Designing an antibody against a sigma-70 region 4 protein

This site posed a problem of mixed chemistry. On a mostly helical surface, aliphatic and aromatic side chains lay beside amides and hydroxyls, so a binder had to cover the oily groups while offering hydrogen bonds to the polar ones. The target was an RNA polymerase sigma-70 region 4 domain-containing protein from Enterococcaceae, and the binder was an antibody Fv. All structures and binding effects here were predicted by a model, not measured in experiments.

Target sequence: MLKDNGRYSLSEIEFCLKNKSVLQQRAEATGNMSATVETVIDAENCLSKANLTANQSVVLQLRWLYNFTLKECGNILGVSVEAVRQSENSAKIKIQKVLDVWNEELLING

Starting antibody: VH: QVQLKESGPGLVAPSQSLSITCTVSGFSLTDYDVHWVRQPPGKGLEWLGVIEGDGIIDYNSALMSRLSINRDNSKSQVFLKLNSLQTDDTAIYYCARTGGGSRITLSYWGQGTLVTVSA VL: DIQMTQSPASLSASVGETVTITCRASENILDFLAWYQHKQGKSPQLLVYNADNLAEGVPSRFSGSGSGTQFSLKINSLQPEDFGSYYCQHHLLYPWTFGGGTKLEIK

Predicted complex (target, then binder):
Amino acid sequence: MLKDNGRYSLSEIEFCLKNKSVLQQRAEATGNMSATVETVIDAENCLSKANLTANQSVVLQLRWLYNFTLKECGNILGVSVEAVRQSENSAKIKIQKVLDVWNEELLING
Amino acid sequence: QVQLKESGPGLVAPSQSLSITCTVSGFSLTDYDVHWVRQPPGKGLEWLGVIEGDGIIDYNSALMSRLSINRDNSKSQVFLKLNSLQTDDTAIYYCARTGGGSRITLSYWGQGTLVTVSA
Amino acid sequence: DIQMTQSPASLSASVGETVTITCRASENILDFLAWYQHKQGKSPQLLVYNADNLAEGVPSRFSGSGSGTQFSLKINSLQPEDFGSYYCQHHLLYPWTFGGGTKLEIK
Repeated sequence: MLKDNGRYSLSEIEFCLKNKSVLQQRAEATGNMSATVETVIDAENCLSKANLTANQSVVLQLRWLYNFTLKECGNILGVSVEAVRQSENSAKIKIQKVLDVWNEELLING
Repeated sequence: QVQLKESGPGLVAPSQSLSITCTVSGFSLTDYDVHWVRQPPGKGLEWLGVIEGDGIIDYNSALMSRLSINRDNSKSQVFLKLNSLQTDDTAIYYCARTGGGSRITLSYWGQGTLVTVSA
Repeated sequence: DIQMTQSPASLSASVGETVTITCRASENILDFLAWYQHKQGKSPQLLVYNADNLAEGVPSRFSGSGSGTQFSLKINSLQPEDFGSYYCQHHLLYPWTFGGGTKLEIK
């Protein structure tokens, strides 16, 4: 996992997941699959290692994979915008903890 | 190794209360959601409720007036209590954990415990 | 609450056949649908999450499809170990609900 000198930031994970379809479609169209596939796989693996609650995972999927606004998520889930924001922020904290472990391992190992 | 195990009373009289304990190992209760599901004889699966890793609790709408879920994180135990038992509360009761991340569905299940509500 | 309607309630098929089980949600659940297998005397086992993602260790002869309110579980080339009950379940928001189940009997 070495896209930016061996480290991923939270914003790169979010970007990859928000744009997964477009990135995969462009890779197929141009025939340049290897870098894009590796980045999306790394982002999905990072997400899978975060200990998200079901609510946090649903919110993150609505926000990042479906690209719904906070208000749209609140309408879908029957909760306030603030509740959606808090769930997303809690999910981001858990994802950052995974990234902190991965980045520490890269620094130690090389 | 993730494991969940239900322990319940076996036989309980109507109008009494049911208490079932789910003892978990291989994970912290503060990191994962634990759900309760039951299956009455000859019927399908019924979701009962959840306690999420961060402590949020939610219940089956039809049972919420009689149902409570609690936990003791230091003992790795989740508790189910169902009050005012009727014979149609007879079922196998399961506790189950979600997979984490994008696998928010019930990936790890206990073996189940049969509870019979009979006079 | 979102109701899940599952069909058929029971199904008989021979080893090697392909079967399809369907599930309808009373409201749009996007792709937040799971499928479980439940054999008598065993605990339920997750087969599919988010409509079409196979759980780890599930054979590729299982596949899920659908979105919105209409979903299917397809089992290609049935094996003797595939008999049992199958349940759909939405996981969009609480309360979660299961379909009524499909009992698959292998001839």

HC and LC mark the antibody's heavy and light chains, each numbered sequentially rather than by an antibody scheme. At the start, HC D31 and Y32 met target N51, HC D33, E52 and D54 gathered around target T53, and the third HC loop reached target A54 and S57. LC F32 lay on target V58, Q61 and L62, while other LC residues contacted target Y66, I76 and L77. This design was the first running best.

1. LC F32V + LC N50T sharply decreased predicted affinity. The LC F32 ring had covered target V58, Q61 and L62, and LC N50 had hydrogen-bonded to that same glutamine. No reliable pose emerged for the mutant. Both replacements were shorter and branched near the backbone, so either may have fallen short of the helix.

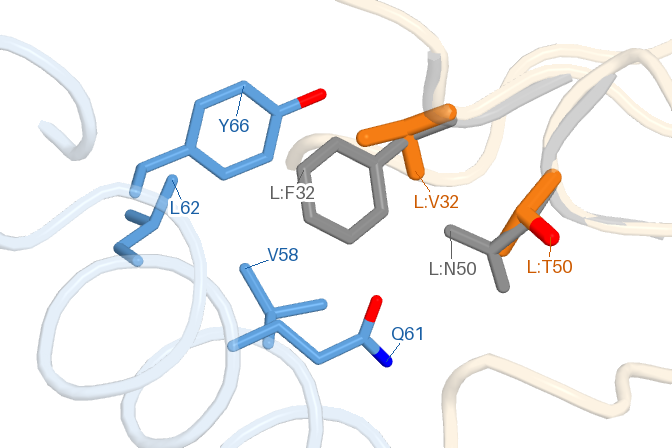
LC F32V + LC N50T laid onto the earlier pose, with old side chains gray, new ones orange, and target V58, Q61, L62 and Y66 blue. Only one of the repeated predictions is pictured each time, with dashes for its possible hydrogen bonds; only those that persist from model to model count as bonds in the text.

2. HC G53Y + HC S102D was predicted to impair binding severely. The tyrosine packed against target T53, which glycine had only grazed, while the aspartate lost serine's faint contacts with target L47, S57 and Q61. Elsewhere, HC E52 stopped packing on target T53, and HC D31 on target N51. The ring may have gained its place at its neighbours' expense.

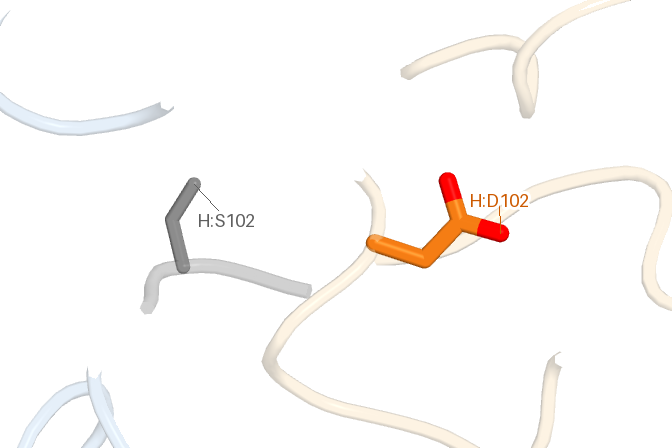
HC S102D, with the old binder laid onto the new pose and no target residue near enough to draw.

3. For HC Y32N + HC G100S + LC D31L + LC L92N, the predicted effect was strongly negative. HC Y32 had hydrogen-bonded to target N51 and LC D31 to target Y66, while LC L92 had rested on target I76 and HC G100 had brushed target S48. The mutant could not be placed confidently. Losing polar partners and a hydrophobic contact together was a plausible cause.

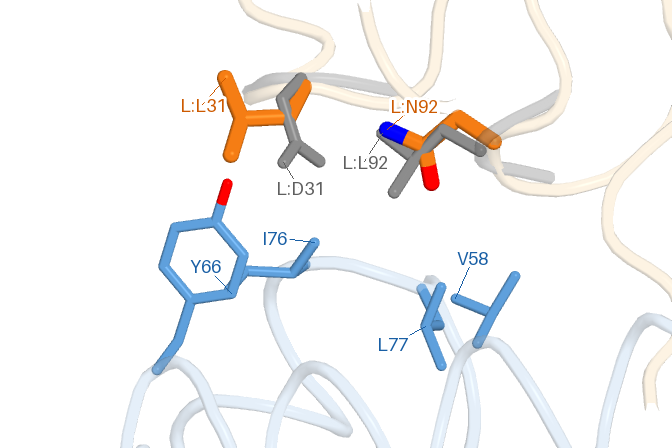
LC L92N + LC D31L on the earlier pose, beside target V58, Y66, I76 and L77.

4. HC G101W + HC I104G + HC T105Y + LC W96F was expected to hurt binding. The new tryptophan spread over target E44, L47, S48, L60, Q61 and L65. However, HC position 104 and LC position 96 both let go of target A54, and HC position 105 still made no steady contact. HC Y32 and D33 also lost their hydrogen bonds to the target. A broad new contact apparently could not repay these losses.

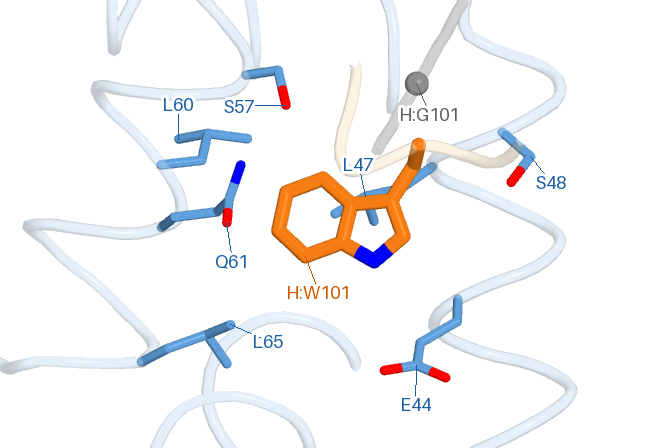
HC G101W among target E44, L47, S48, S57, L60, Q61 and L65.

5. With HC D31N + HC S102A + LC L92P + LC L93R, predicted affinity fell steeply. The LC leucines had packed against target I76 and L77, and HC D31 against target N51, whereas HC S102 had been peripheral. No dependable pose remained. Proline restricts the backbone and might have distorted the third LC loop, although its effect was not isolated.

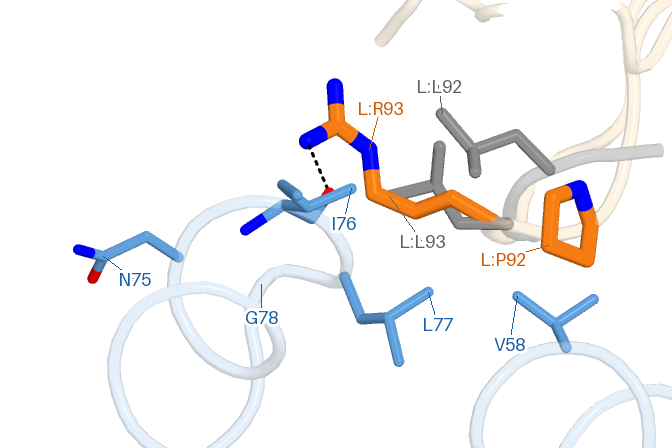
LC L92P + LC L93R near target V58, N75, I76, L77 and G78.

6. HC D33F + HC S102Y + HC I104T + LC N50H had a large negative predicted effect. HC D33 had hydrogen-bonded to the backbone of target A54, which a phenylalanine side chain cannot do, and threonine offered less hydrocarbon than HC I104 had laid against target A54 and S57. The other mutations put rings near target Q61. With the new pose uncertain, each remained a possible cause.

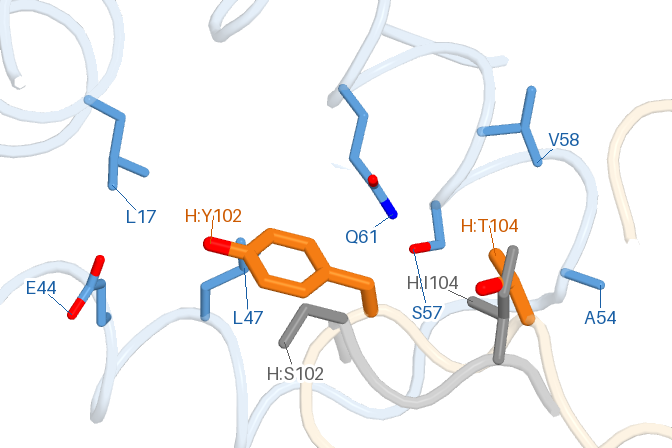
HC S102Y + HC I104T on the earlier pose, with target L17, E44, L47, A54, S57, V58 and Q61.

7. HC D31Q + LC F32N was predicted to weaken binding greatly. HC D31 had rested on target N51, and LC F32 on the patch around target V58 and L62. The model found no convincing arrangement for the mutant. A small polar amide was probably a poor cover for those aliphatic side chains.

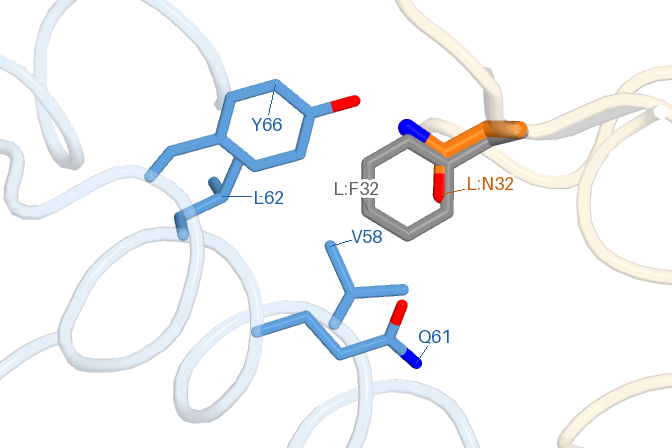
LC F32N on the earlier pose, facing target V58, Q61, L62 and Y66.

8. HC D31Y + LC L30F + LC D31N + LC F32L brought a large decrease in predicted affinity. HC Y31 kept contact with target N51, and LC F30 extended from target Y66 to L62, F68 and I76. But LC N31 lost the hydrogen bonds to target Y66, and LC L32 held only target V58. This suggested that hydrophobicity alone could not replace the reach of the LC F32 ring, though the lost bonds may have mattered as much.

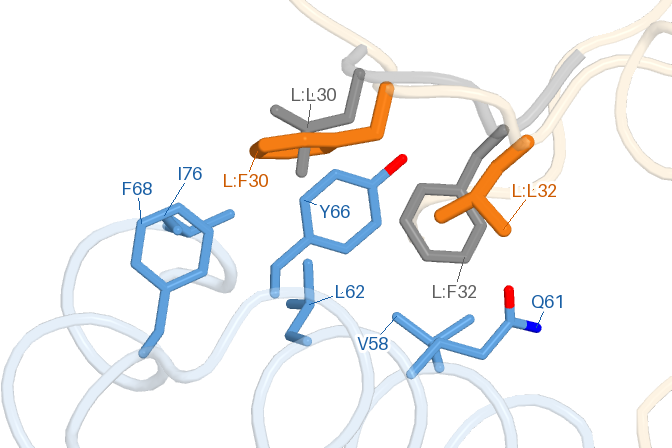
LC L30F + LC F32L against target V58, Q61, L62, Y66, F68 and I76.

9. LC D31A + LC N50H was expected to hurt binding badly. Histidine preserved the hydrogen bond to target Q61, but alanine only skimmed target Y66, to which the aspartate had been hydrogen-bonded, and the pose shifted. The lost bonds seemed the simpler explanation, although the bulkier histidine could also have moved the antibody.

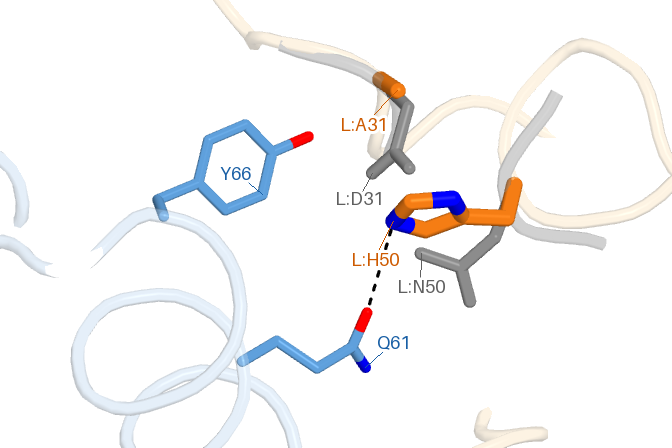
LC N50H + LC D31A with target Q61 and Y66.

10. The predicted effect of HC Y32N + HC E52I + HC S102A + HC I104Y was heavily negative. The mutations replaced hydrogen-bond partners of target N51 and the target N55 backbone, trimmed a peripheral serine, and put a large ring where isoleucine had fitted against target A54 and S57. Crowding or lost polar contacts could have been responsible, but there was no trustworthy pose to tell them apart.

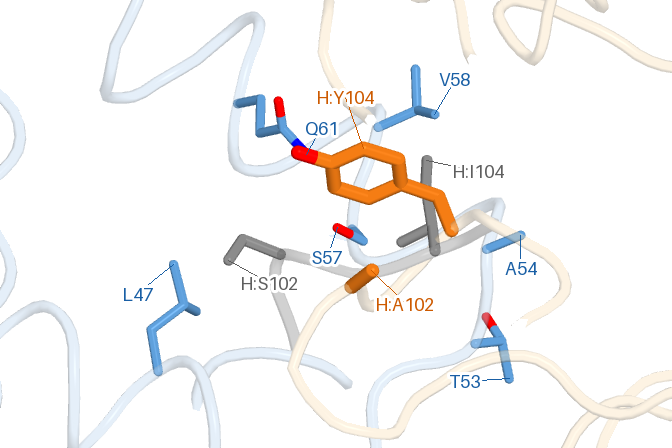
HC I104Y + HC S102A on the earlier pose, near target L47, T53, A54, S57, V58 and Q61.

11. LC F32V + LC N50Y greatly lowered predicted affinity. As in design 1, the ring over target V58, Q61 and L62 and the amide bonded to target Q61 were both replaced, and the pose was unresolved. Neither a small nor a large residue at LC position 50 had rescued the valine, consistent with a need for LC F32.

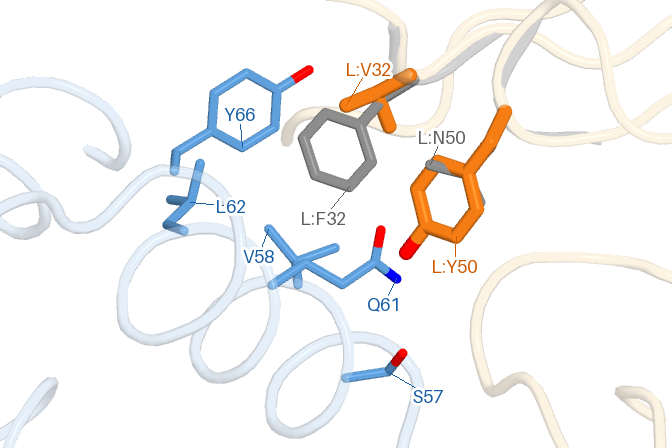
LC N50Y + LC F32V on the earlier pose, beside target S57, V58, Q61, L62 and Y66.

12. HC G53E + HC G101A was predicted to impair binding. Glutamate packed on target T53 and hydrogen-bonded to target Q56, while alanine lost glycine's backbone hydrogen bond to target S57 and merely brushed target S48. As in design 2, HC D31 and E52 lost their packing, which suggested that a side chain at HC position 53 disturbed the surrounding loops.

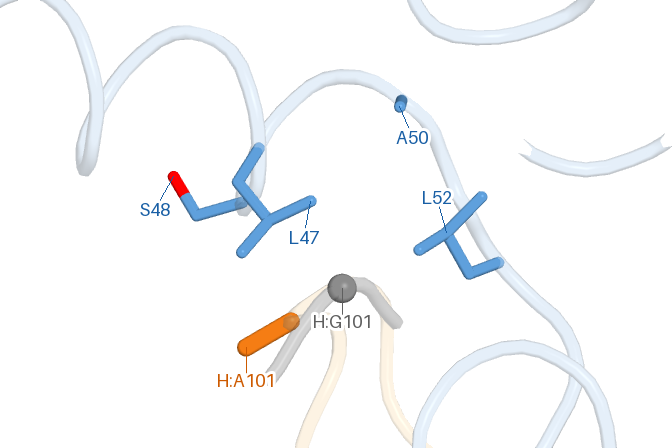
HC G101A near target L47, S48, A50 and L52.

13. After HC D33N + LC L30Y, predicted affinity dropped sharply. The tyrosine reached beyond target Y66 to F68 and I76. The asparagine, however, lost aspartate's packing on target T53 and its bond to the target A54 backbone, and HC D31 and I104 also lost packing. A carboxylate may have suited this backbone site better than a neutral amide of similar size.

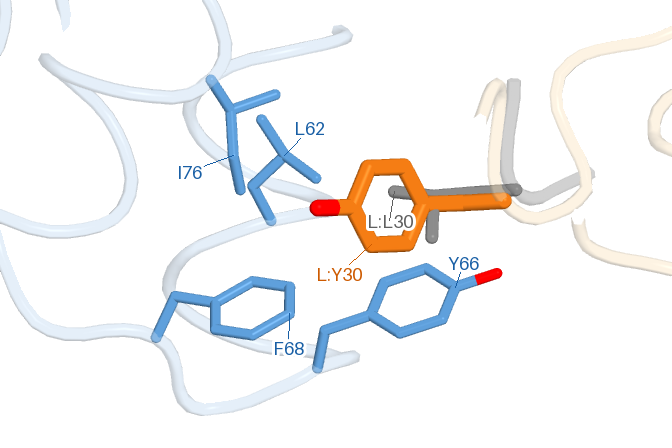
LC L30Y with target L62, Y66, F68 and I76.

14. HC G100S + HC S102D increased predicted affinity, and both mutations entered the running best. HC S100 only grazed target S48, as glycine had, and HC D102 kept just a faint touch on target S57, so the contacts did not explain the gain. Each mutation had appeared in a poorer design (3 and 2, respectively), a reminder that a combination says little about any one member.

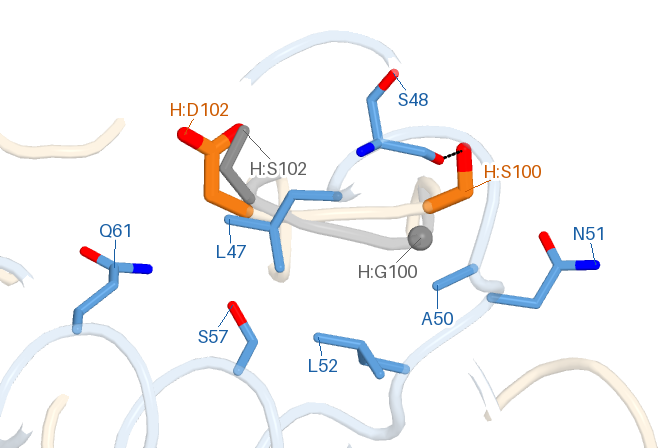
HC S102D + HC G100S beside target L47, S48, A50, N51, L52, S57 and Q61.

15. HC D31M + HC D33T + HC D102G + LC L92D was expected to hurt binding greatly relative to the new running best. HC D31 and D102 had been marginal contacts there, but HC D33 had bonded to the target A54 backbone and LC L92 had covered target I76 and L77. No credible pose was found. Replacing that hydrogen-bond acceptor and setting a charge against hydrocarbon were both likely liabilities.

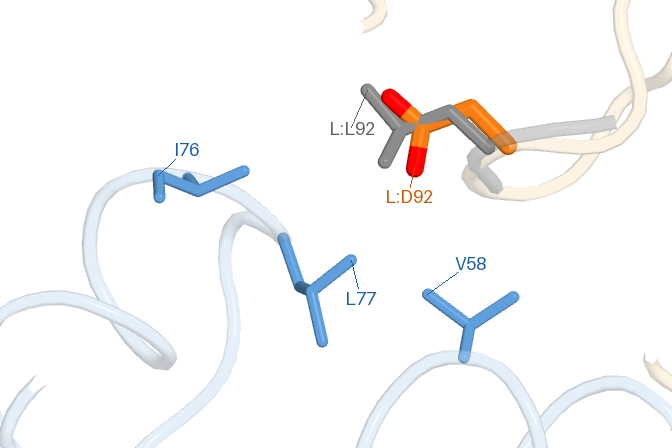
LC L92D on the earlier pose, facing target V58, I76 and L77.

16. HC D102I + LC H91Y left predicted affinity essentially unchanged and was not carried forward. Unlike the aspartate, isoleucine packed on target L47 and Q61 and used its backbone to hydrogen-bond to target S57. HC G101 gained a backbone bond with target A50, while LC position 91 still only brushed target V58. A richer set of contacts thus brought no predicted benefit.

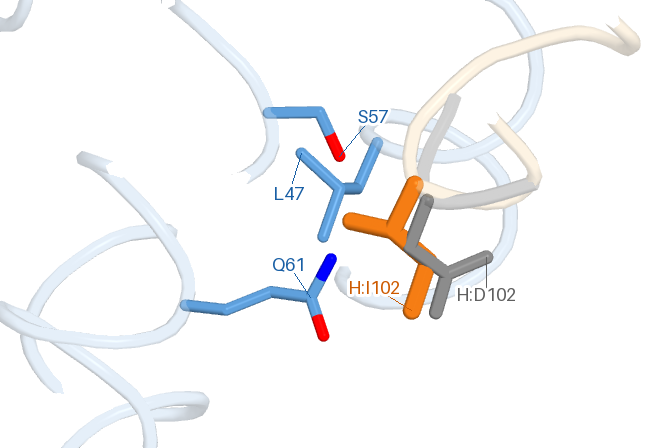
HC D102I with target L47, S57 and Q61.

17. HC E52S + HC I57K + LC L30Y + LC L93R was predicted to improve binding and became the running best. LC Y30 added target F68 and I76 to the contact with target Y66. LC R93 kept the packing on target L77 and hydrogen-bonded to the target I76 backbone, as suited a long chain with a polar tip. HC S52 stayed on target T53 but gave up the bond to target N55, and HC K57 made no steady contact. LC Y94 now packed on target N55, and the LC D31 backbone regained its bond to target Y66. The LC contacts plausibly helped, but no mutation could be credited alone.

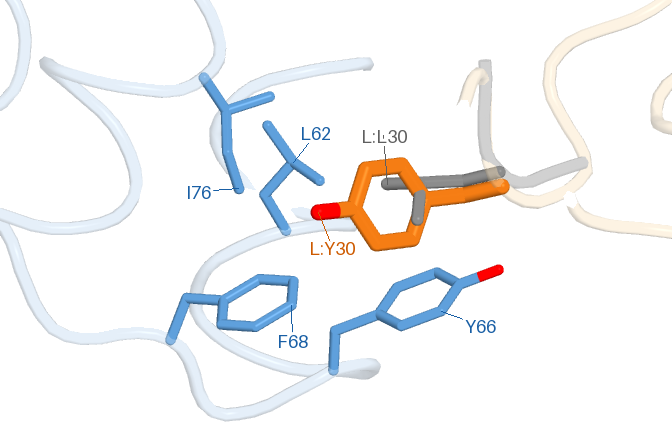
LC L30Y beside target L62, Y66, F68 and I76.

18. HC G53S + HC R103D had a strongly negative predicted effect. In the running best, HC R103 had packed against and hydrogen-bonded to target N51, while HC G53 had lightly touched target T53. The mutant had no reliable pose. Aspartate lacked arginine's reach and hydrogen-bond donors, but the glycine had also been replaced in poorer designs 2 and 12, so either mutation could have been responsible.

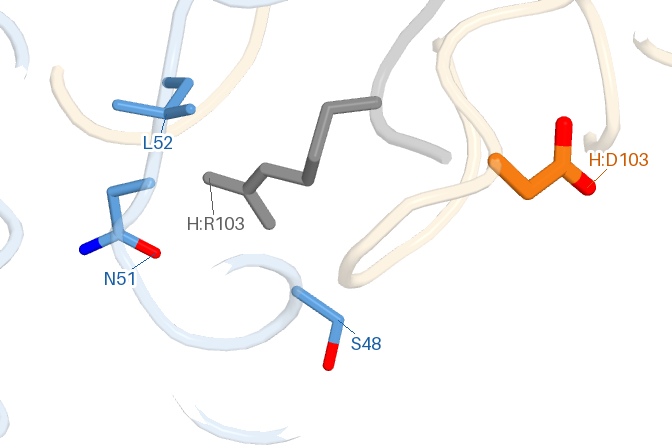
HC R103D on the earlier pose, near target S48, N51 and L52.

Design 17 was the best overall, with predicted binding far better than at the start. It carried HC E52S + HC I57K + HC G100S + HC S102D + LC L30Y + LC L93R, and its interface was modelled with confidence.

Final antibody: VH: QVQLKESGPGLVAPSQSLSITCTVSGFSLTDYDVHWVRQPPGKGLEWLGVISGDGIKDYNSALMSRLSINRDNSKSQVFLKLNSLQTDDTAIYYCARTGSGDRITLSYWGQGTLVTVSA VL: DIQMTQSPASLSASVGETVTITCRASENIYDFLAWYQHKQGKSPQLLVYNADNLAEGVPSRFSGSGSGTQFSLKINSLQPEDFGSYYCQHHLRYPWTFGGGTKLEIK

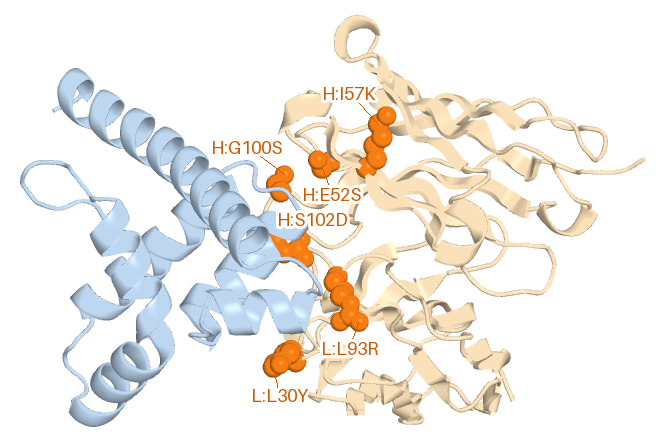
The whole final complex, with the target pale blue, the binder pale orange, and side chains that differ from the start as orange spheres.

The predictions favored a light chain that covered the target's hydrophobic patch: phenylalanine at LC 32 over target V58, Q61 and L62, tyrosine at LC 30 over target Y66, F68 and I76, and leucine at LC 92 against target I76 and L77. Hydrogen bonds bordered this cover, from LC D31 to target Y66, LC N50 to target Q61, and LC R93 to the target I76 backbone. LC Y30 and R93 also appeared in poorer designs, so their value seemed to depend on the rest of the interface.

From the heavy chain, the predictions favored mainly polar partners: HC D33 at target T53 and the A54 backbone, HC D31 and R103 at target N51, and HC D54 hydrogen-bonded to target Q56 and salt-bridged to target K94. HC I104 supplied aliphatic packing on target A54 and S57, a small serine sufficed at HC 52, and HC S100 and D102 were favored as a pair.

The predictions disfavored designs that shrank LC F32, replaced HC D33 or LC D31, put a polar residue or proline at LC 92, reversed the charge at HC 103, or gave side chains to HC G53 or G101. Each warning was inferred from combined mutations, but together they favored keeping these central contacts intact before adding new ones at the edge.